Designing a nanobody against acyl carrier protein

A glutamate stands on a helix of the Sphingomonadales acyl carrier protein, a negative charge next door to two leucines. This protein is our target, and the binder is a nanobody with three binding loops, CDR1 to CDR3. Every structure and every verdict on binding here comes from computation, not from experiment.

Target sequence: MIADVLGLEAATVNEFTPETGLFGHLPELDSMAVAGLLTEMEDRLGFIIEDDDVDGEMLETYGGLLEFAHTKRVEA

Starting nanobody: QVQLVESGGGSVQPGESLRLSCQASGRIALIVAMAWYRQAPGKQRELVARISILGRLEYGDSAWGRFTISRDNTRNTVYLQMTSLNVEDTAVYYCNGWLLSPLDVFDLEEYWGRGTQVTVSS

Backbone model:
């Protein structure tokens, strides 16, 4: 998912840790890539992302993104 | 292949303490959240405590102030420290996990343990 959106190899994403920086740290993750990532998450994980769901902590690190996905899956 | 195994359940008297453990094993890329749920006879399963990949904690109403969830990431283990136990805490306690597998890099999947019985009686 994230590798496809960002044009990264799967092996690179497999090296991510919860602390791996995302928005503002990965040049591949610009504002357009963020929109694509959110759309892909909705499609593949089966939940709806609202505008006020998105904040800086959600996109700051890989762990934040995963925590957000978990929260949406539990609420769904 | 992924398994969650609970341990530490048993019978205790009111006011005593008990620590539950849940170990996740198998091919696990990341643990996104681990939780304890419980189900007493005739009642619905309810959240007791949850800890996220970022360390964020959530406690159910029945557990607040008495129970503490913690984790040991080096052993893929989560604990539930229960104190000031009373008869209403008697239930089967289930470990729950939301994990990423190396074989399924796209989906966050939910796993359940088999449960461990906790009995509080005088």
């Amino acid at each position: 998912m994230i590798a496809d959106v960002l044009g990264l190899e799967a092996a690179t994403v497999n090296e991510f840790t919860p602390e791996t920086g995302l928005f503002g740290h990965l040049p591949e993750l610009d504002s357009m890539a963020v929109a694509g990532l959110l759309t892909e998450m909705e499609d593949r994980l089966g939940f709806i992302i609202e505008d006020d769901d998105v904040d800086g902590e959600m996109l700051e690190t890989y762990g934040g993104l995963l925590e957000f996905a978990h929260t949406k899956r539990v609420e769904a | 292949q992924v398994q969650l195994v609970e341990s530490g359940g048993g019978s205790v008297q009111p006011g005593e303490s008990l620590r539950l453990s849940c170990q996740a094993s198998g091919r696990i890329a990341l643990i996104v959240a681990m939780a304890w749920y419980r189900q007493a006879p005739g009642k619905q399963r309810e959240l007791v405590a949850r800890i996220s990949i970022l360390g964020r904690l959530e406690y159910g109403d029945s557990a607040w102030g008495r129970f503490t969830i913690s984790r040991d990431n080096t052993r893929n283990t989560v604990y539930l420290q229960m104190t000031s136990l009373n008869v209403e805490d008697t239930a089967v306690y289930y470990c729950n996990g939301w994990l990423l597998s190396p074989l399924d890099v796209f989906d966050l999947e939910e796993y359940w343990g088999r449960g461990t019985q906790v009995t509080v009686s005088s």

Residues are numbered sequentially along each chain, not by an antibody scheme. The glutamate is the target's Glu67, and in the starting model the binder's Ser52, Ile53, Leu54 and Arg56, all in CDR2, gather around it. CDR1 lies against target Pro18, Tyr62, Leu66 and His70, while CDR3 reaches from Arg73 and Val74 across to Met1 and Arg44. Each variant carries one or more swaps in the binder and is compared with the template, the best design so far.

Variant 1. Leu30→Phe comes out behind in the prediction. In the template, this CDR1 leucine rests against target Pro18 and Tyr62. With phenylalanine the model finds no reliable placement, so there are no new contacts to read. A rigid ring may fit this spot less easily than a branched aliphatic chain. The template stays.

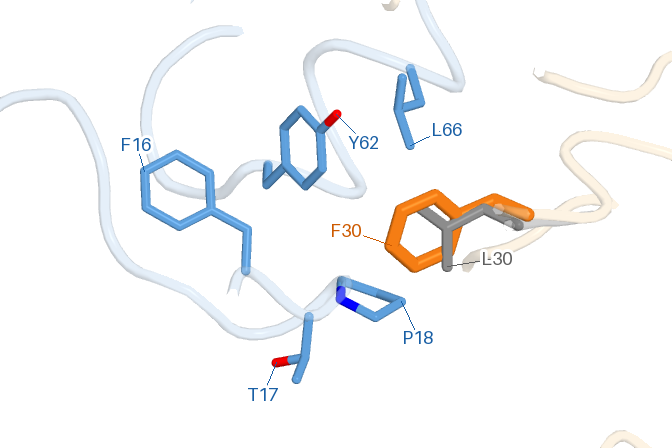
Leu30→Phe near target Pro18 and Tyr62, with the old side chain gray, the new one orange and target residues blue. Throughout, dashed lines are the polar contacts of just the one model drawn; the text counts only contacts that most of the models share.

Variant 2. Arg50→Lys + Ser52→Ala leaves predicted affinity about level. Arg50 only grazes target His70 and Val74, whereas lysine forms a hydrogen bond to His70. Alanine, lacking a hydroxyl, gives up serine's hydrogen bond to target Glu67, and the binder's Ile53 and Leu54 stop packing against that glutamate. Gain and loss may cancel, and neither swap is kept.

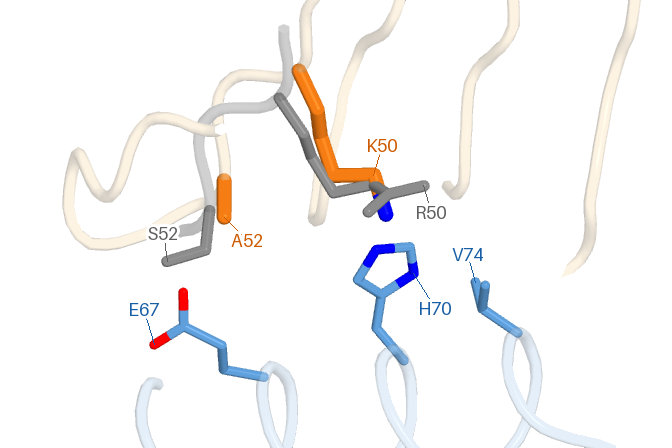
Arg50→Lys + Ser52→Ala beside target Glu67, His70 and Val74.

Variant 3. With Ser52→Leu + Trp98→Tyr, the modelled interface improves. Leucine trades the hydrogen bond to target Glu67 for packing against both Glu67 and His70, and the backbone of binder Leu54 now bonds to Glu67. In CDR3, the smaller tyrosine ring keeps tryptophan's contacts with target His70 and Val74 but lets go of Arg73. We cannot divide the credit between the swaps, and both enter the template.

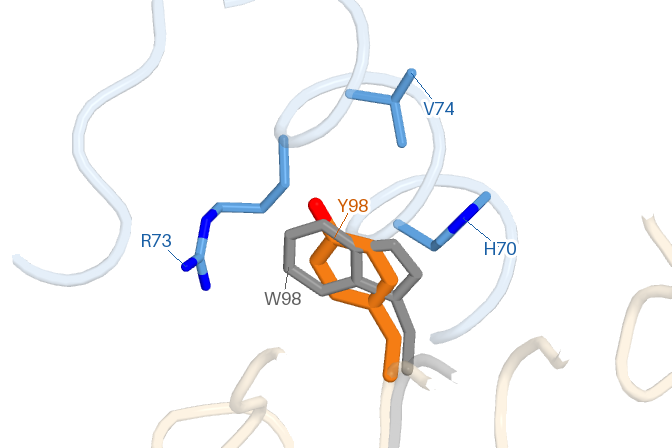
Trp98→Tyr with target His70, Arg73 and Val74.

Variant 4. The predicted effect of Leu54→Asp + Phe106→Trp is strongly negative, and no trustworthy pose emerges. In the template, Leu54 lies against target Gly63 and Glu67, so aspartate would bring like charges together. Phe106 nestles among target Met1, Ile2, Val5, Glu40, Met41 and Arg44, where a double ring may be too bulky. Either could explain the result, and both swaps are dropped.

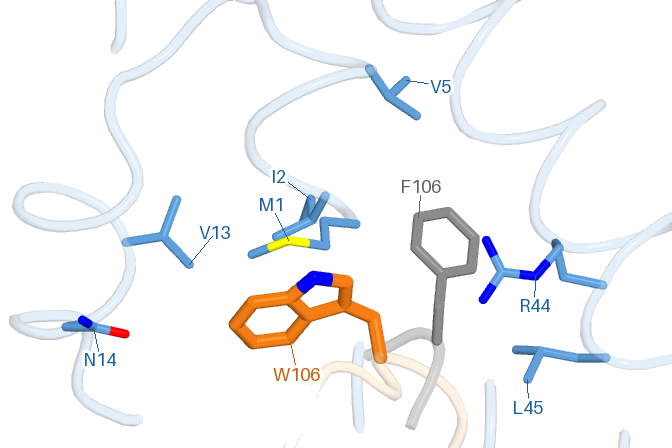
Phe106→Trp, with the variant laid onto the template's pose, near target Met1, Ile2, Val5 and Arg44.

Variant 5. Predicted affinity is lower for Leu30→Tyr + Leu54→Lys. Tyrosine touches target Pro18 just as leucine does. Lysine keeps the packing on target Gly63 and Glu67 and the backbone hydrogen bond, but forms no salt bridge despite its charge. Farther off, binder Leu103 loses touch with target Asn14. These small changes do not clearly explain the decline, and the template is unchanged.

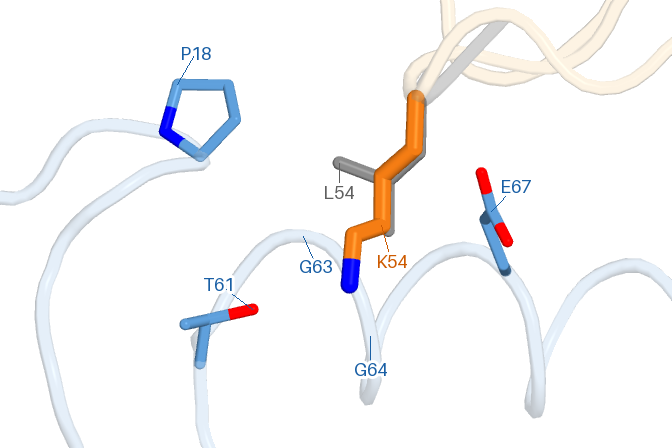
Leu54→Lys near target Gly63 and Glu67.

Variant 6. Leu54→Val + Arg56→Pro falls far behind in the prediction, with no dependable pose. The template uses both positions to hold target Glu67, through Leu54's packing and backbone hydrogen bond and through Arg56's salt bridge. Valine has a shorter reach, while proline removes the charge and restricts the backbone. Together they plausibly disturb CDR2, and neither is retained.

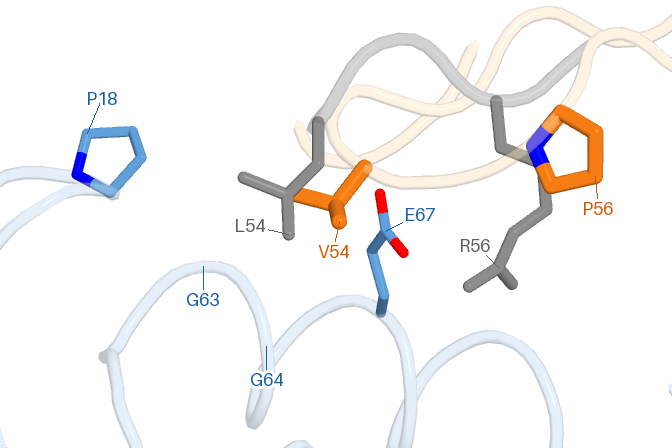
Leu54→Val + Arg56→Pro, laid onto the template's pose, near target Gly63 and Glu67.

Variant 7. Under Ala33→His + Phe106→Thr, the modelled interface deteriorates sharply, and the binder cannot be placed with confidence. Ala33 sits directly against target His70, where an added ring may find no room. Threonine is small and polar, and would probably leave much of Phe106's niche around target Ile2, Val5 and Met41 empty. The two effects cannot be separated, and the template stands.

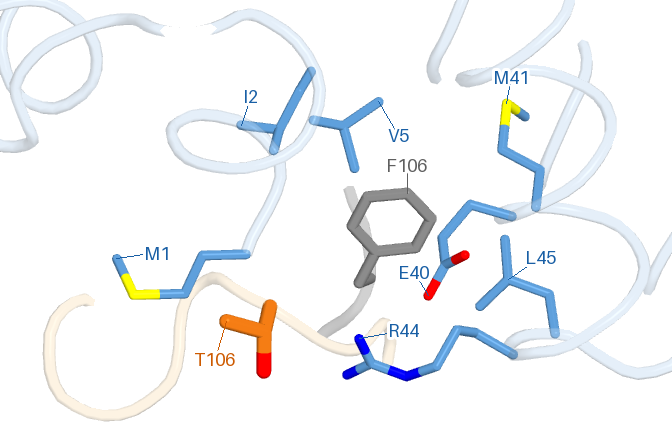
Phe106→Thr, laid onto the template's pose, among target Met1, Ile2, Val5, Met41 and Arg44.

Variant 8. Val105→Ile comes out ahead in the prediction. Valine at this CDR3 position touches target Ile2 and Leu66, and its backbone bonds to Tyr62. Isoleucine preserves all of that and also reaches Met41, Leu65 and Ala69, although binder Leu103 stops packing on Tyr62. As the only swap, it earns the credit: one extra carbon apparently fills a hydrophobic pocket more completely. Ile105 joins the template.

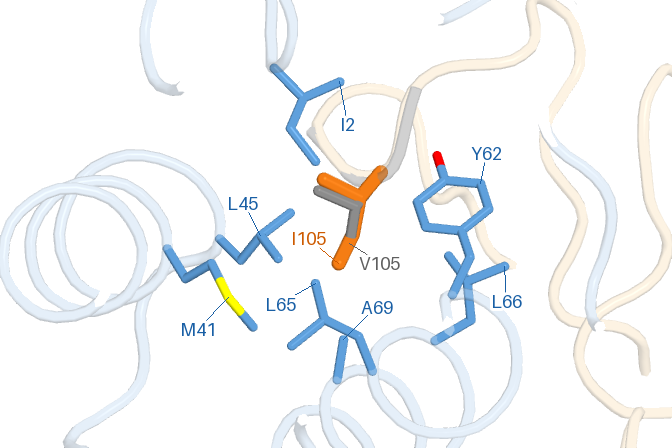
Val105→Ile among target Ile2, Met41, Tyr62, Leu65, Leu66 and Ala69.

Variant 9. For Leu54→Arg + Leu103→Arg, the predicted effect is negative. Arg54 keeps leucine's contacts and adds a salt bridge to target Glu67. In CDR3, however, Leu103 packs against target Asn14 and Phe16, whereas Arg103 merely brushes Ile2 and Asn14. On this template the lost packing may outweigh the new charge pair, so both leucines remain.

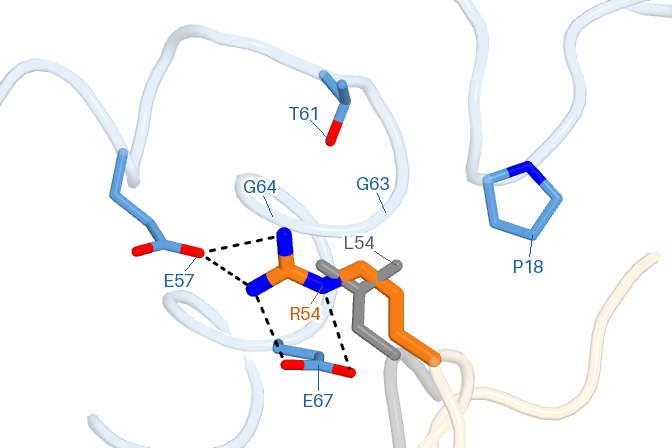
Leu54→Arg near target Glu57, Gly63 and Glu67.

Variant 10. Leu100→Tyr makes predicted affinity much lower. The CDR3 leucine meets target Leu66 in a simple hydrophobic contact, and with tyrosine the model settles on no convincing pose. Binder Val32 and Ile105 also touch Leu66, so the area is probably too crowded for a long ring with a polar tip. Leu100 stays.

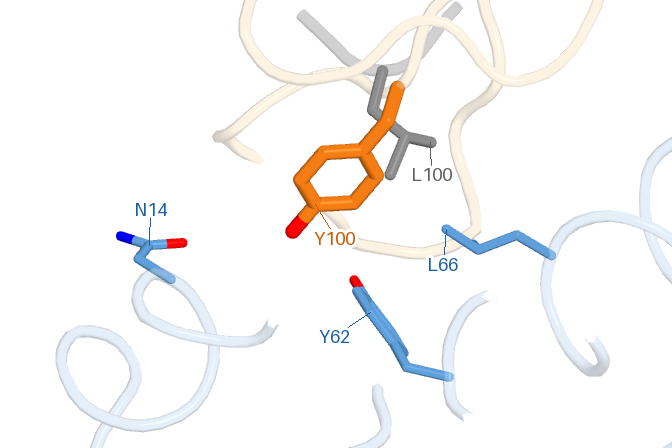
Leu100→Tyr near target Asn14, Tyr62 and Leu66.

Variant 11. Val32→Arg + Ile53→Asn ends up well behind in the prediction, again without a reliable placement. Val32 in CDR1 normally leans on target Leu66, and Ile53 in CDR2 spans Pro18, Gly63 and Glu67. Both swaps put polar groups where hydrocarbon meets the target, which likely costs water contacts without supplying good partners. Neither is carried forward.

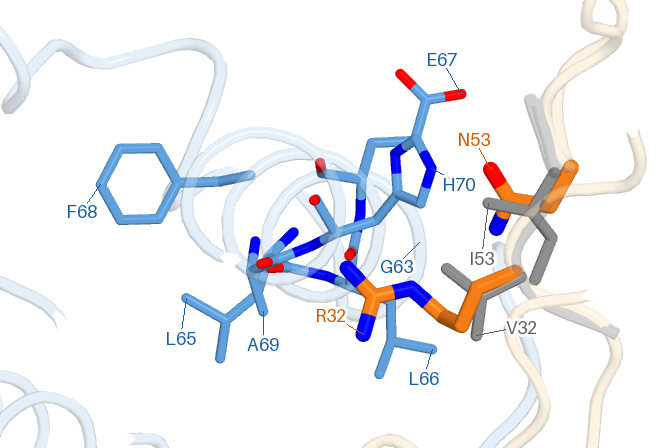
Val32→Arg + Ile53→Asn, laid onto the template's pose, near target Gly63, Leu66, Glu67 and His70.

Variant 12. Ala33→Ser has a large negative predicted effect. Locally it looks attractive: serine keeps alanine's packing on target His70 and adds a hydrogen bond. Binder Val32 and Leu108 also gain contact with His70, and Leu30 with Tyr62. Yet in CDR3, Asp104 loses its packing on target Met1 and its bond to the Ile2 backbone, and Leu103 leaves Phe16. A slightly larger side chain may shift the whole binder, so one new hydrogen bond is a poor guide. Alanine is kept.

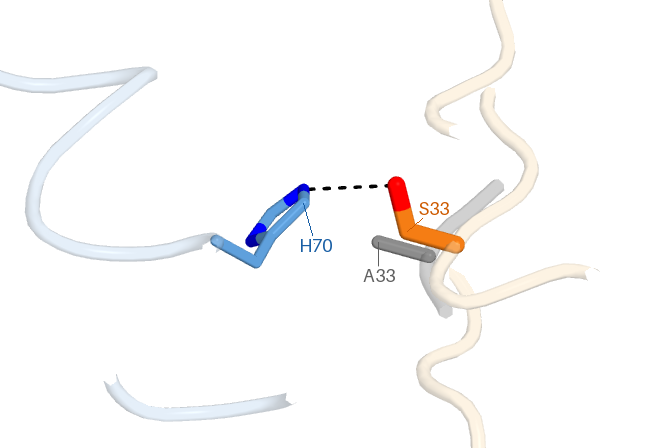
Ala33→Ser beside target His70.

Variant 13. The modelled interface deteriorates badly with Asp104→Phe + Ile105→Phe. Phe104 makes no lasting contact, forfeiting aspartate's hold on target Met1 and Ile2. Phe105 only skims Met1, abandoning isoleucine's pocket and the backbone bond to Tyr62. Binder Leu103 also comes away from target Asn14 and Phe16, with scattered contact changes at binder Leu30, Leu54 and Leu108. The paired rings seem to displace this stretch of CDR3, and both are discarded.

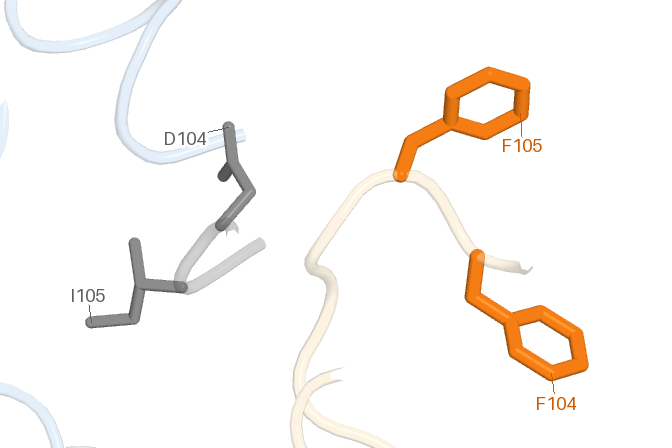
Asp104→Phe + Ile105→Phe, with the old binder laid onto the new pose and no target residue close enough to be drawn.

Variant 14. Predicted affinity is far lower with Leu30→Tyr + Arg56→Asn. Tyrosine maintains the contact with target Pro18 and adds a hydrogen bond to the Phe16 backbone. Asparagine bonds to target Glu67, which Arg56 only grazes in this template, along with Thr71. The contacts do not explain the loss, though every ring placed at position 30 so far has accompanied a decline. The template holds.

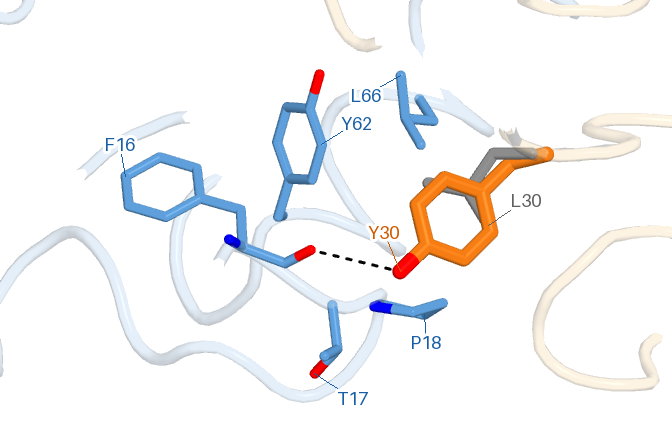
Leu30→Tyr near target Phe16, Pro18 and Tyr62.

Variant 15. The predicted effect of Leu52→Ser + Pro102→Asn is positive. Restoring serine gives up packing on target His70 and recovers the hydrogen bond to Glu67. Around it, binder Arg56 forms a salt bridge to Glu67, Arg50 meets Val74 and Tyr98 meets Arg73, while Leu103 loses Phe16. Neither residue at 102 touches the target steadily, so any contribution is probably indirect, perhaps through a more flexible CDR3. The pair becomes part of the template, with the credit undivided.

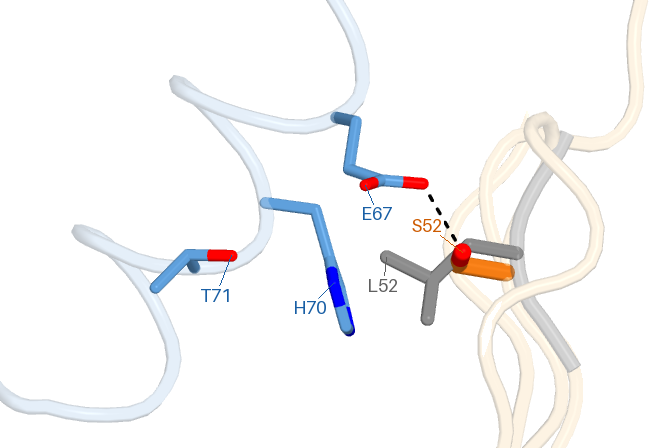
Leu52→Ser with target Glu67, His70 and Thr71.

Variant 16. Leu103→Arg makes no real difference to the prediction. Arginine retains leucine's packing on target Asn14 and its backbone bond to Tyr62, and adds a hydrogen bond to the Phe16 backbone. Elsewhere, binder Leu30 gains contact with Tyr62, while Leu54 loses its backbone bond to Glu67. This template apparently tolerates a long charged side chain here without profiting from it, so leucine stays.

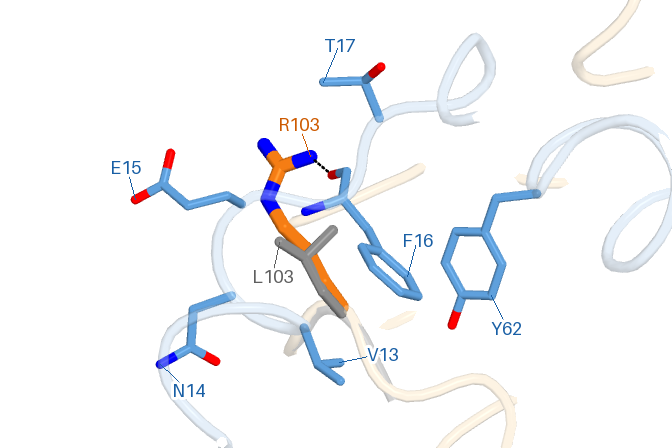
Leu103→Arg near target Asn14, Phe16 and Tyr62.

Variant 17. Arg56→Ile + Phe106→Trp comes out far behind in the prediction. Isoleucine cannot replace arginine's salt bridges to target Glu57 and Glu67, and hardly reaches Glu67 at all. Tryptophan keeps target Met1, Ile2 and Met41 and picks up Leu45, but loses Val5, Glu40 and Arg44. Binder Ser52 and Leu54 also loosen their hold on Glu67, as does Asp104 on Ile2. Both ends of the interface suffer, so neither swap can be blamed alone, and neither is kept.

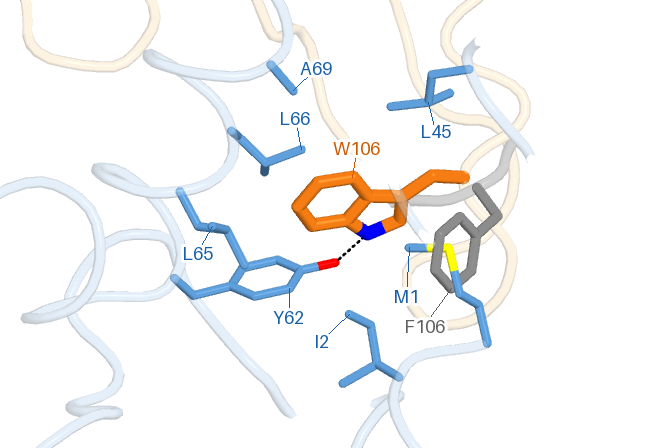
Phe106→Trp near target Met1, Ile2 and Leu45.

Variant 18. With Ser52→Leu + Ile53→Leu, the modelled interface holds roughly steady. Leu52 again exchanges the hydrogen bond to target Glu67 for packing that extends to His70. Leu53 keeps isoleucine's contacts, reaches target Leu66 and adds a backbone bond to Glu67, while binder Arg56 loses its salt bridge to that glutamate. CDR2 seems to have comparable polar and hydrophobic solutions. The template is unchanged.

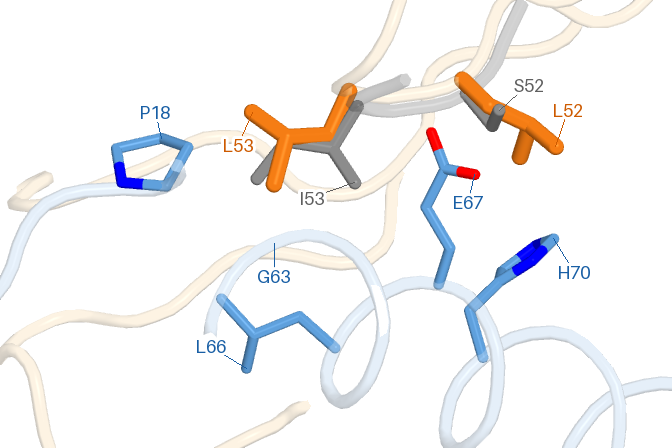
Ser52→Leu + Ile53→Leu beside target Pro18, Gly63, Leu66, Glu67 and His70.

Variant 19. Leu54→Arg + Leu103→Arg, now on the newer template, leaves predicted affinity essentially unchanged. Arg54 retains leucine's contacts and forms salt bridges to target Glu57 and Glu67, but binder Arg56 loses its bridge to Glu67, suggesting that one arginine displaces the other. Arg103 keeps its hold on target Asn14 and Tyr62 and bonds to the Phe16 backbone. That better seating may be why the pair escapes the penalty seen in variant 9. Neither swap is adopted.

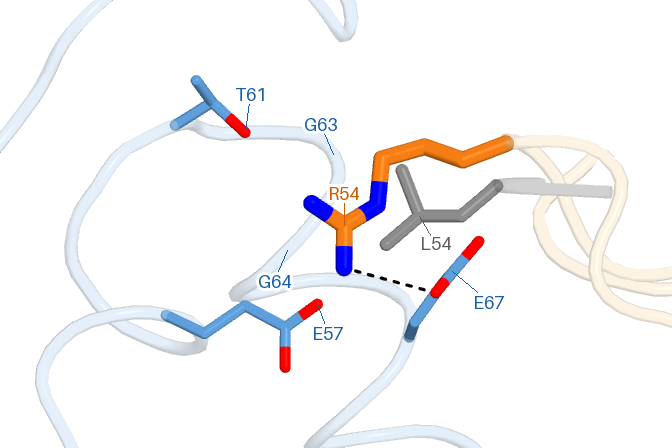
Leu54→Arg near target Glu57, Gly63 and Glu67.

The best design overall is variant 15, which differs from the start by Trp98→Tyr + Pro102→Asn + Val105→Ile. It comes out far ahead of the start in the prediction, and its modelled interface carries moderate confidence.

Final nanobody: QVQLVESGGGSVQPGESLRLSCQASGRIALIVAMAWYRQAPGKQRELVARISILGRLEYGDSAWGRFTISRDNTRNTVYLQMTSLNVEDTAVYYCNGYLLSNLDIFDLEEYWGRGTQVTVSS

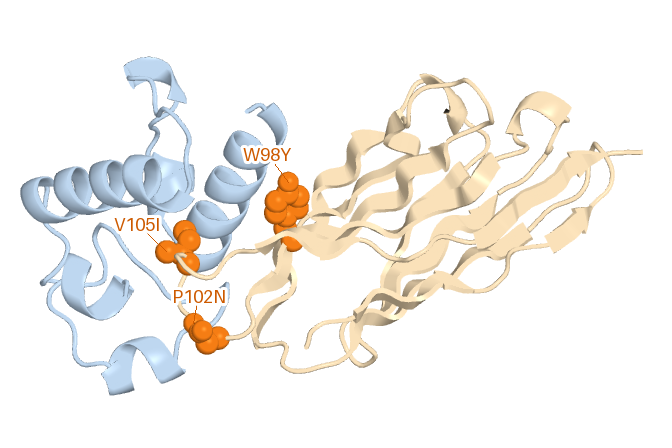
The whole final complex, with the target pale blue, the binder pale orange and the side chains that differ from the start as orange spheres.

What does this target want? The predictions favor a closely fitted hydrophobic CDR3. Isoleucine at binder position 105, the only isolated gain, fills the pocket lined by target Ile2, Met41, Leu65, Leu66 and Ala69. Beside it, Phe106 lies between target Met1, Val5 and Arg44, Asp104 bonds to the Ile2 backbone, and Leu100 covers Leu66. Tyr98 and Asn102 belong to the best design, but neither was tested alone.

Around target Glu67, the predictions favor hydrogen bonding and a positive charge flanked by aliphatic packing, supplied by binder Ser52, Arg56, Ile53 and Leu54. Leucines at 52 and 53 together are tolerated, as are arginines at 54 and 103 on the final template, but they bring no predicted gain. In CDR1, the preference is for leucine at 30, valine at 32 and a small alanine at 33 against target His70.

The clearest things to avoid, according to the predictions, are aromatic rings at binder positions 30 and 100 and even modest enlargement at 33. Replacing Phe106, removing Arg56's charge, making 32 and 53 polar, and placing rings at 104 and 105 also accompany large predicted losses, though only in paired swaps. Throughout, the predictions favor side chains that fill the available space while leaving the neighboring contacts intact.